# Side-chain preferences of a minibinder against a cyanobacterial response regulator receiver protein

The target is a response regulator receiver protein from Cyanophyceae, possibly one domain of a longer chain. The site is a largely hydrophobic surface of strands and neighbouring helical residues, bordered by loops bearing charged side chains.

Target sequence: MDAPNGFRVLVVENDEDNLMLLSFVLMEAGMEVIKACLACEAFTLLAAKPDLLISEVRLPEEDGISLICRIRKLCPTQGGHIPAIALSTDVAQETQHQALAAGYQAFITKPFDIDELL

Starting minibinder, 73 residues: NRKASEEEKERQRRIILLFIRALPAYLSGKDEEAERLFAELFRVLKEAVDEEEAKRQLANLFDVAVAIKKRRQ

In silico complex, binder last:
């Protein structure tokens, strides 16, 4: 049996350039990408039944922590158990703890010490 | 609230790429390929955080892969 085609990733990122770059990376890996710039848009796009959520934590209006809290209240058939990864470009360790507590299963942080020179 | 540099964003995208490439290999039972990609992911994570945190993040990402596999059964 071949690996399933049409593995769909819902990507939530307000920075249009980074959304395009991240989408390109995922498509090069063979994924179908569903793009959202806002949490409210992402919530609606759960109807497309994505296999994985990748969301930035910092989003305008409703943030990624609020988004996952709402998602986790849904029943499983509506996507309440969607595997979910949080992204953060901030250095705050409390954001990581909050995201995992809210229902993300993994957290990918940005590089820490920007002042480090090689 | 500092904006991430382009280098920081690039490293984040590289972490995501490695995980997303490892995922199909894992789901299809290509264990050697999946192991190689998860090992590379660990190396890249250690560039961003200390080893204990890198182990934690890798374990959490692997749990995501397990959750995906379980949903497809």
């Amino acid at each position: 049996m071949d690996a399933p085609n049409g593995f769909r990733v819902l990507v939530v990122e307000n920075d249009e350039d980074n959304l395009m770059l991240l989408s390109f990376v995922l498509m090069e890996a063979g994924m179908e990408v569903i793009k959202a710039c806002l949490a409210c848009e992402a919530f609606t796009l759960l109807a497309a039944k994505p296999d994985l959520l990748i969301s930035e934590v910092r989003l305008p209006e409703e943030d990624g922590i609020s988004l996952i809290c709402r998602i986790r209240k849904l029943c499983p058939t509506q996507g309440g158990h969607i595997p979910a990864i949080a992204l953060s470009t901030d250095v705050a360790q409390e954001t990581q703890h909050q995201a995992l507590a809210a229902g993300y299963q993994a957290f990918i942080t940005k590089p820490f010490d920007i002042d480090e020179l090689l | 609230n500092r904006k991430a540099s382009e280098e920081e964003k690039e490293r984040q995208r590289r972490i995501i790429l490695l995980f997303i490439r490892a995922l199909p290999a894992y789901l299809s039972g290509k264990d050697e390929e999946a192991e190689r990609l998860f090992a590379e992911l660990f190396r890249v994570l250690k560039e961003a955080v200390d080893e204990e945190e890198a182990k934690r993040q890798l374990a959490n990402l692997f749990d995501v892969a397990v959750a995906i596999k379980k949903r497809r059964q």

All structures and binding effects described here are computed estimates that only experiments could confirm. Each trial is compared with the working design, the best so far, and its mutations are carried forward only where stated. Residues belong to the binder unless identified as the target's.

## Helix 3 and the target's N-terminal region

Trial 1 combines N1D and R2L at the N-terminus with L61R in helix 3, and the modelled interface deteriorates sharply. L61 lies against target I85, A106 and I108, whereas the variant cannot be placed reliably on the target. Burying a charge among these nonpolar side chains is the likeliest cause, although L61R is not tested alone.

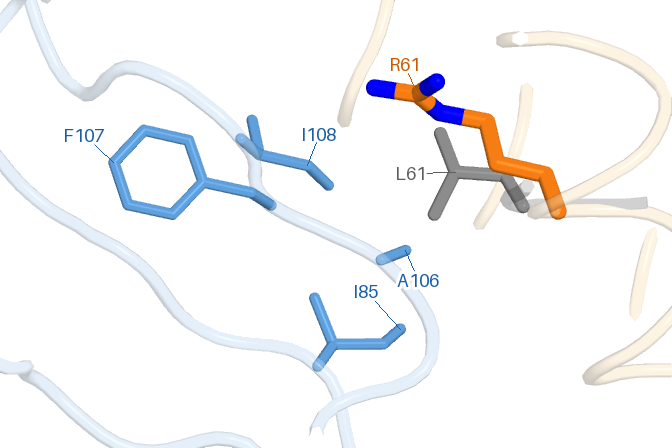
L61R beside target I85, A106 and I108, with the old side chain gray, the new one orange and target residues blue. Only one of the repeated predictions is pictured each time, with dashes for its possible hydrogen bonds; the description keeps to bonds found in a majority of the models.

Trial 2 introduces P24L in helix 1, with a positive predicted effect. Proline only grazes target M31, while leucine rests against target M1, A3, P4 and M31. Added nonpolar contact and a residue better suited to a helix plausibly outweigh the loss of a backbone hydrogen bond between A48 and target F112. P24L enters the working design.

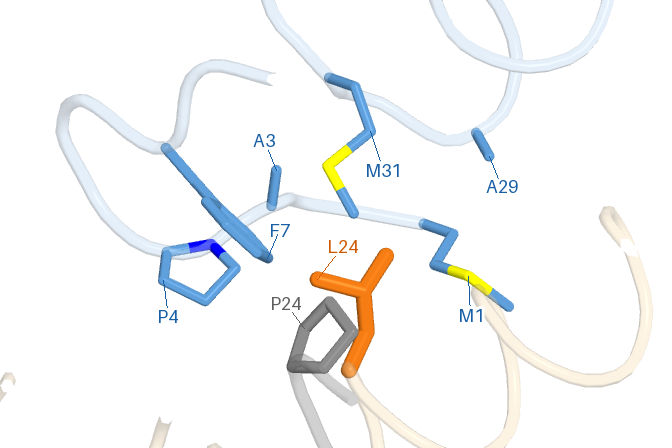
P24L with target M1, A3, P4 and M31.

Trial 3 pairs E8L in helix 1 with I68A in helix 3, leaving predicted binding about the same. L8 avoids the like charge of target E116 and adds contact with target P111. A68 still meets target F7 but no longer reaches target L52 or P83. A gain and a loss may cancel, or both may be unimportant.

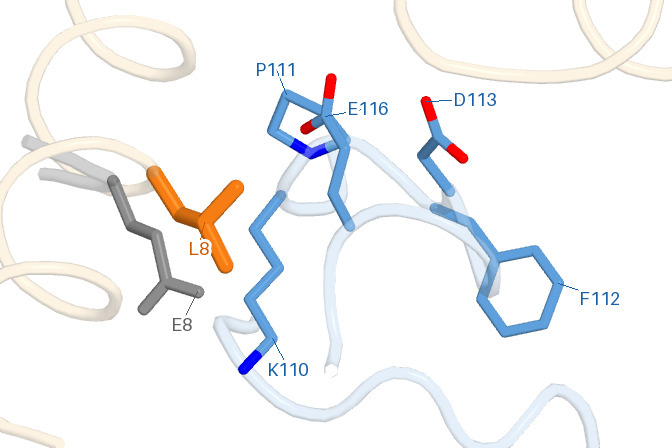
E8L near target K110, P111 and E116.

## The target's helical flank and strand surface

Trial 4, with L17Y in helix 1 and E53N in helix 3, is expected to give a stronger binder. L17 touches only target V25, while tyrosine extends along the same helix to target E28 and A29. N53 gives up the hydrogen bond from E53 to target Q96. The ring's wider coverage is a plausible explanation, but the mutations are not separated, and both are kept.

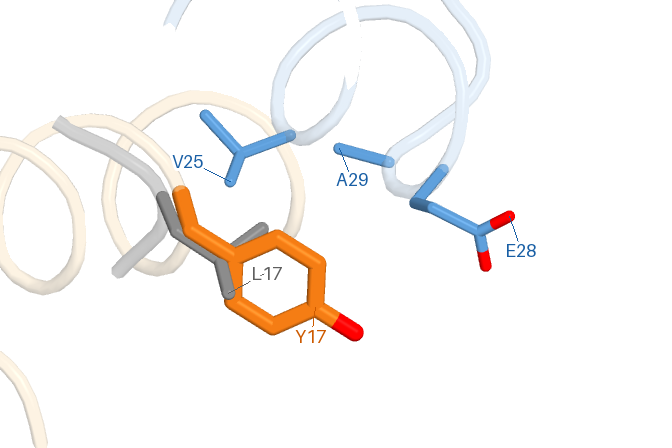
L17Y alongside target V25, E28 and A29.

In trial 5, F19Q in helix 1 has a strongly negative predicted effect. F19 sits on target I85, and with glutamine no dependable binding arrangement emerges. A polar amide is probably a poor substitute for an aromatic ring over this hydrophobic strand.

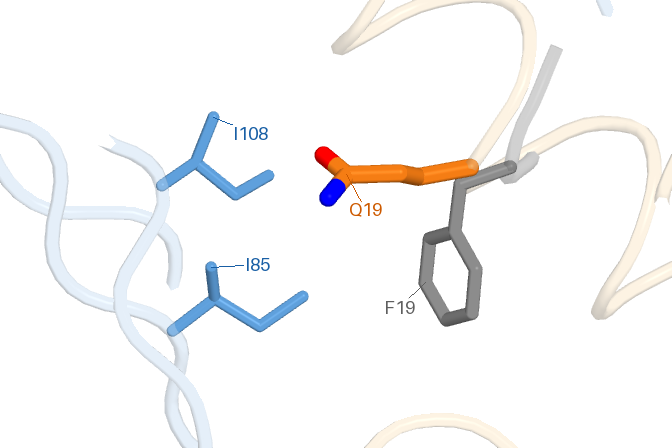
F19Q, laid onto the earlier design's pose, with target I85 and I108.

Trial 6 makes V64F in helix 3, and the modelled interface is about as good as before. Valine contacts target I85 and Q105, and phenylalanine adds target L52, P83, A84 and A106. However, L61 loses contact with target I85 and A106, suggesting that the ring gains surface at its neighbour's expense.

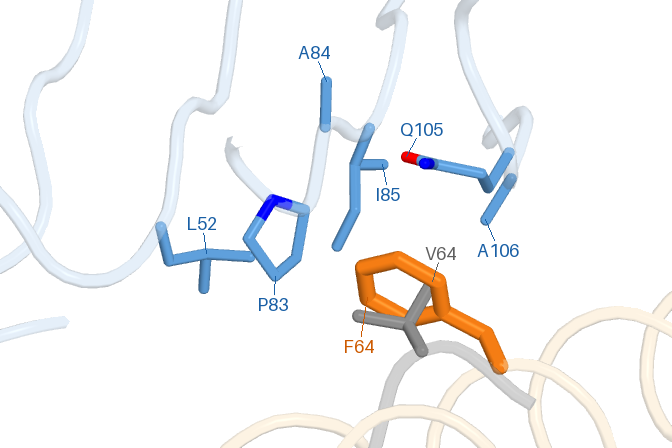
V64F among target L52, P83, I85, Q105 and A106.

## Around target M31 and P111

Trial 7 restores proline with L24P, and the variant is expected to be a much weaker binder. In the working design, L24 touches target F7, G30 and M31. Proline retains only the last, and Y17 also parts from target E28. As in trial 2, proline's short reach or its distortion of the helix could be responsible.

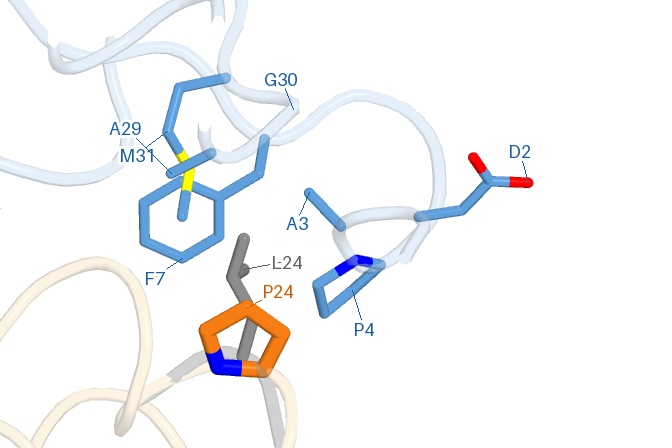
L24P near target F7, G30 and M31.

Trial 8 combines N1S, L27I in helix 1 and A48G in helix 2, with an essentially neutral predicted effect. Position 1 has little target contact either way, and isoleucine preserves the nonpolar contact with target F7. Glycine removes the methyl group resting on target P111, apparently at little cost.

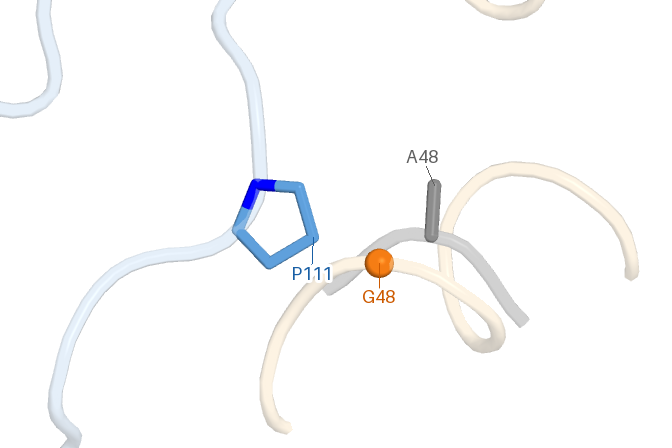
A48G beside target P111.

Trial 9 tests L24H, and predicted binding hardly changes. Histidine keeps contact with target M31 and exchanges target F7 and G30 for target A3. Leucine itself therefore seems unnecessary, since a more polar side chain of similar reach, free of proline's backbone constraint, serves about equally well.

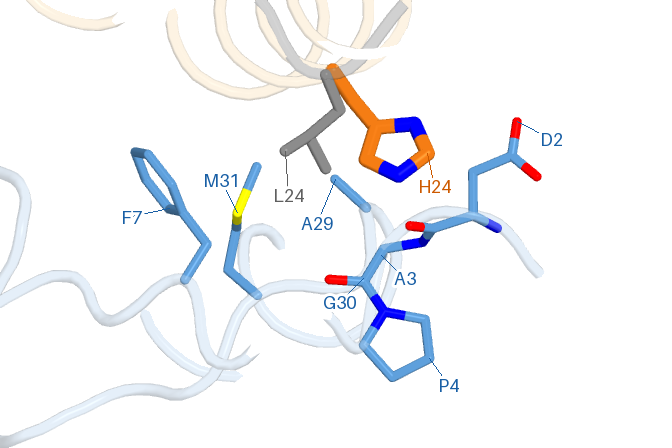
L24H with target A3, F7, G30 and M31.

## The polar margins

Trial 10 makes R13D and I15L in helix 1, and the modelled interface deteriorates. R13 hydrogen-bonds to target N18 and lays its long side chain across target L21, L22 and V25, which aspartate scarcely reaches. L15 preserves the contact with target I108. A short, charged group facing a hydrophobic patch is the likelier liability, though I15L may contribute.

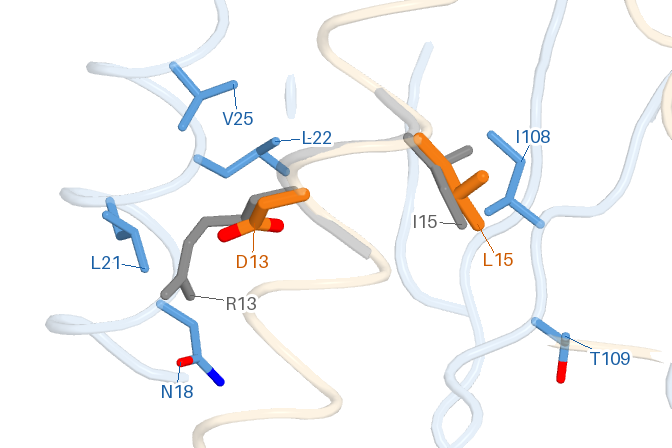
R13D and I15L with target N18, L21, L22, V25 and I108.

Trial 11 joins L27Y in helix 1 to Q57S and R72F in helix 3, and the predicted effect is strongly negative. Positions 27 and 72 still touch target F7, but phenylalanine cannot reproduce the salt bridge from R72 to target D51. Position 57 remains marginal, while L24 loses target M31 and V64 loses target Q105. The missing charge pair or aromatic crowding could each explain the result.

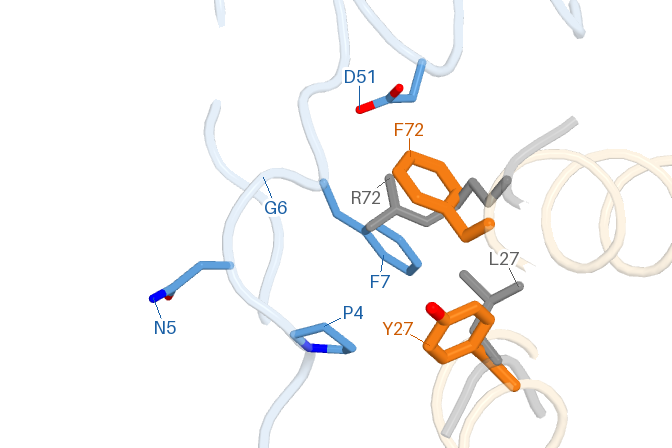
R72F and L27Y around target F7 and D51.

In trial 12, N1S with N60A in helix 3 leaves expected binding much as it was. S1 gains a hydrogen bond to target R58, probably worth little at a chain end. Alanine meets target A106 as asparagine does, suggesting that the amide is dispensable.

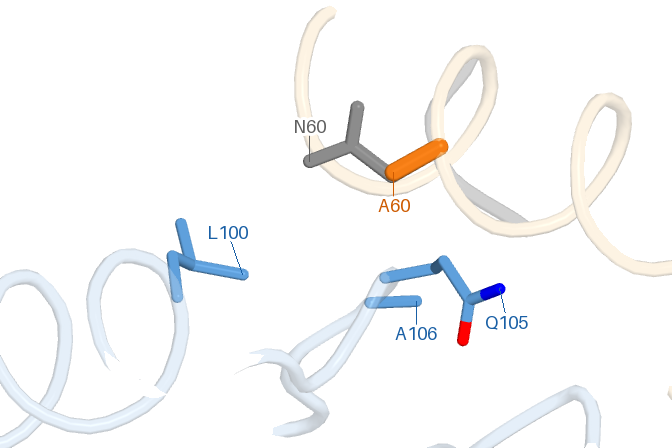
N60A near target L100, Q105 and A106.

Trial 13 introduces R13Y, with no appreciable predicted effect. Tyrosine loses the hydrogen bond to target N18 but still covers target L21, L22 and V25. Taken with trial 10, this suggests that covering the patch matters more than carrying a positive charge.

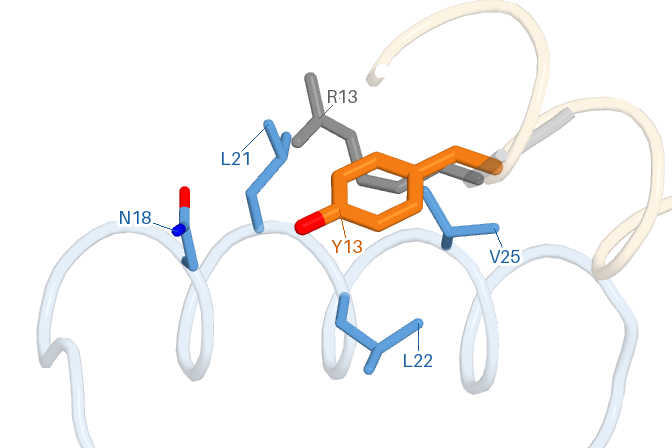
R13Y facing target N18, L21, L22 and V25.

## Helix 1 and the surroundings of target I108

Trial 14 combines I16L and I20A in helix 1 with Q57L in helix 3, and the modelled interface improves. I16 touches target L87, while leucine, branching farther from the backbone, also reaches target I54 and I108. L57 settles against target I108, which glutamine only brushes, although L61 loses that contact. A20 retains target M31 but gives up target L26 and A29. A closer hydrophobic fit on the strands may outweigh these losses, but no single mutation can be credited. All three join the working design.

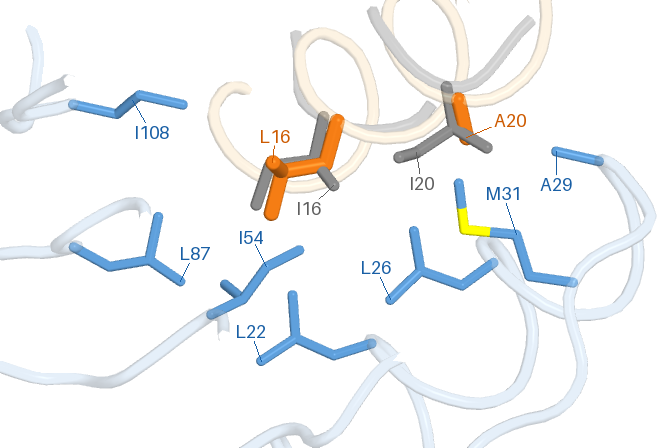
I16L and I20A with target L26, A29, M31, I54, L87 and I108.

Trial 15 makes K9R and Q12N in helix 1, and predicted affinity stays roughly level. R9 preserves the salt bridge to target D15 and adds contact with target N18. Q12 hydrogen-bonds to the backbone of target S88 and I108, whereas the shorter asparagine keeps only the first bond. The added arginine contact may compensate.

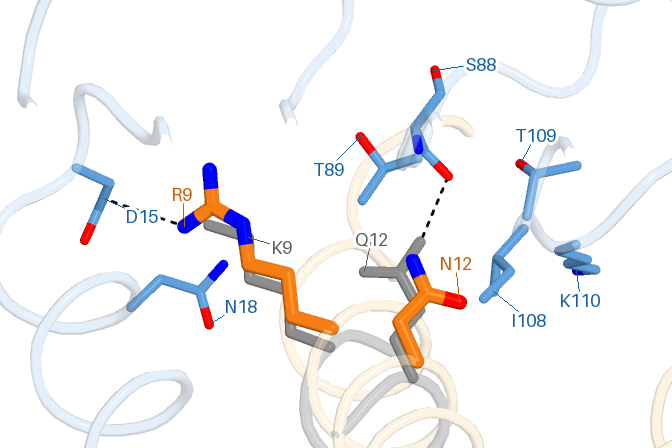
Q12N and K9R with target D15, N18, S88 and I108.

Trial 16, with Q12N, R13T and N60Q, is expected to yield a weaker binder. Here N12 makes neither backbone hydrogen bond, T13 loses target N18 and L22, and the salt bridge from K9 to target D15 disappears. Q60 gains a hydrogen bond to the backbone of target F107. Shortening two adjacent side chains may loosen this end of helix 1, although their separate effects are unresolved.

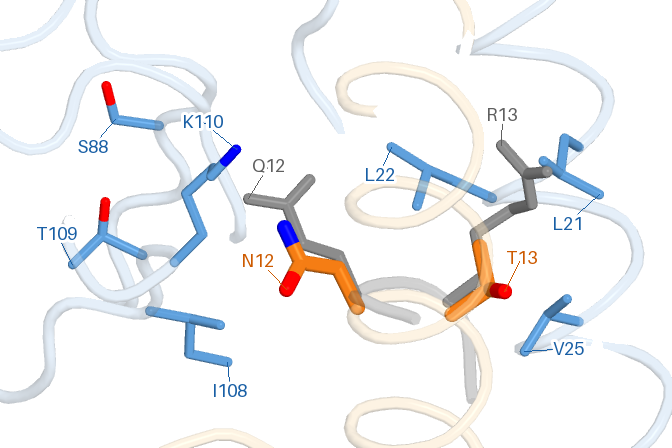
R13T and Q12N with target L21, L22, V25, S88 and I108.

## The whole interface

The best design overall comes from trial 14. It carries I16L, L17Y, I20A, P24L, E53N and Q57L, and is expected to be a much stronger binder than the starting design, with a confidently modelled interface.

Final sequence: NRKASEEEKERQRRILYLFARALLAYLSGKDEEAERLFAELFRVLKEAVDEENAKRLLANLFDVAVAIKKRRQ

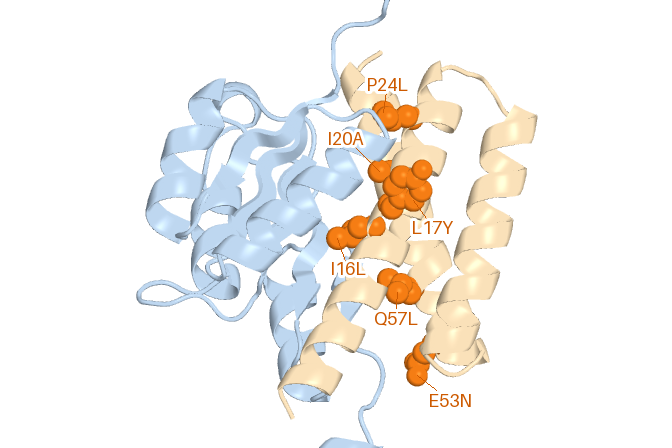
The final complex, with the target pale blue, the binder pale orange and side chains that differ from the start as orange spheres.

The predictions favor a hydrophobic face on helices 1 and 3, with L16, F19, L57 and L61 covering target I54, I85, L87, A106 and I108. Beside it, they favor tyrosine at 17 along the target helix, leucine or histidine at 24 against target M31, and a long side chain such as arginine or tyrosine at 13. Alanine appears sufficient at 20. The evidence for positions 16, 17, 20, 57 and 61 comes only from combined mutations.

At the margins, the favored design pairs K9 with target D15, Q12 with the backbone of target S88 and I108, and R72 with target D51. The predictions argue most clearly against glutamine at 19 and proline at 24, and more tentatively against a charge at 61, a short polar residue at 13 and loss of the salt bridge at 72. Extra bulk alone, as at 64, brings no predicted advantage.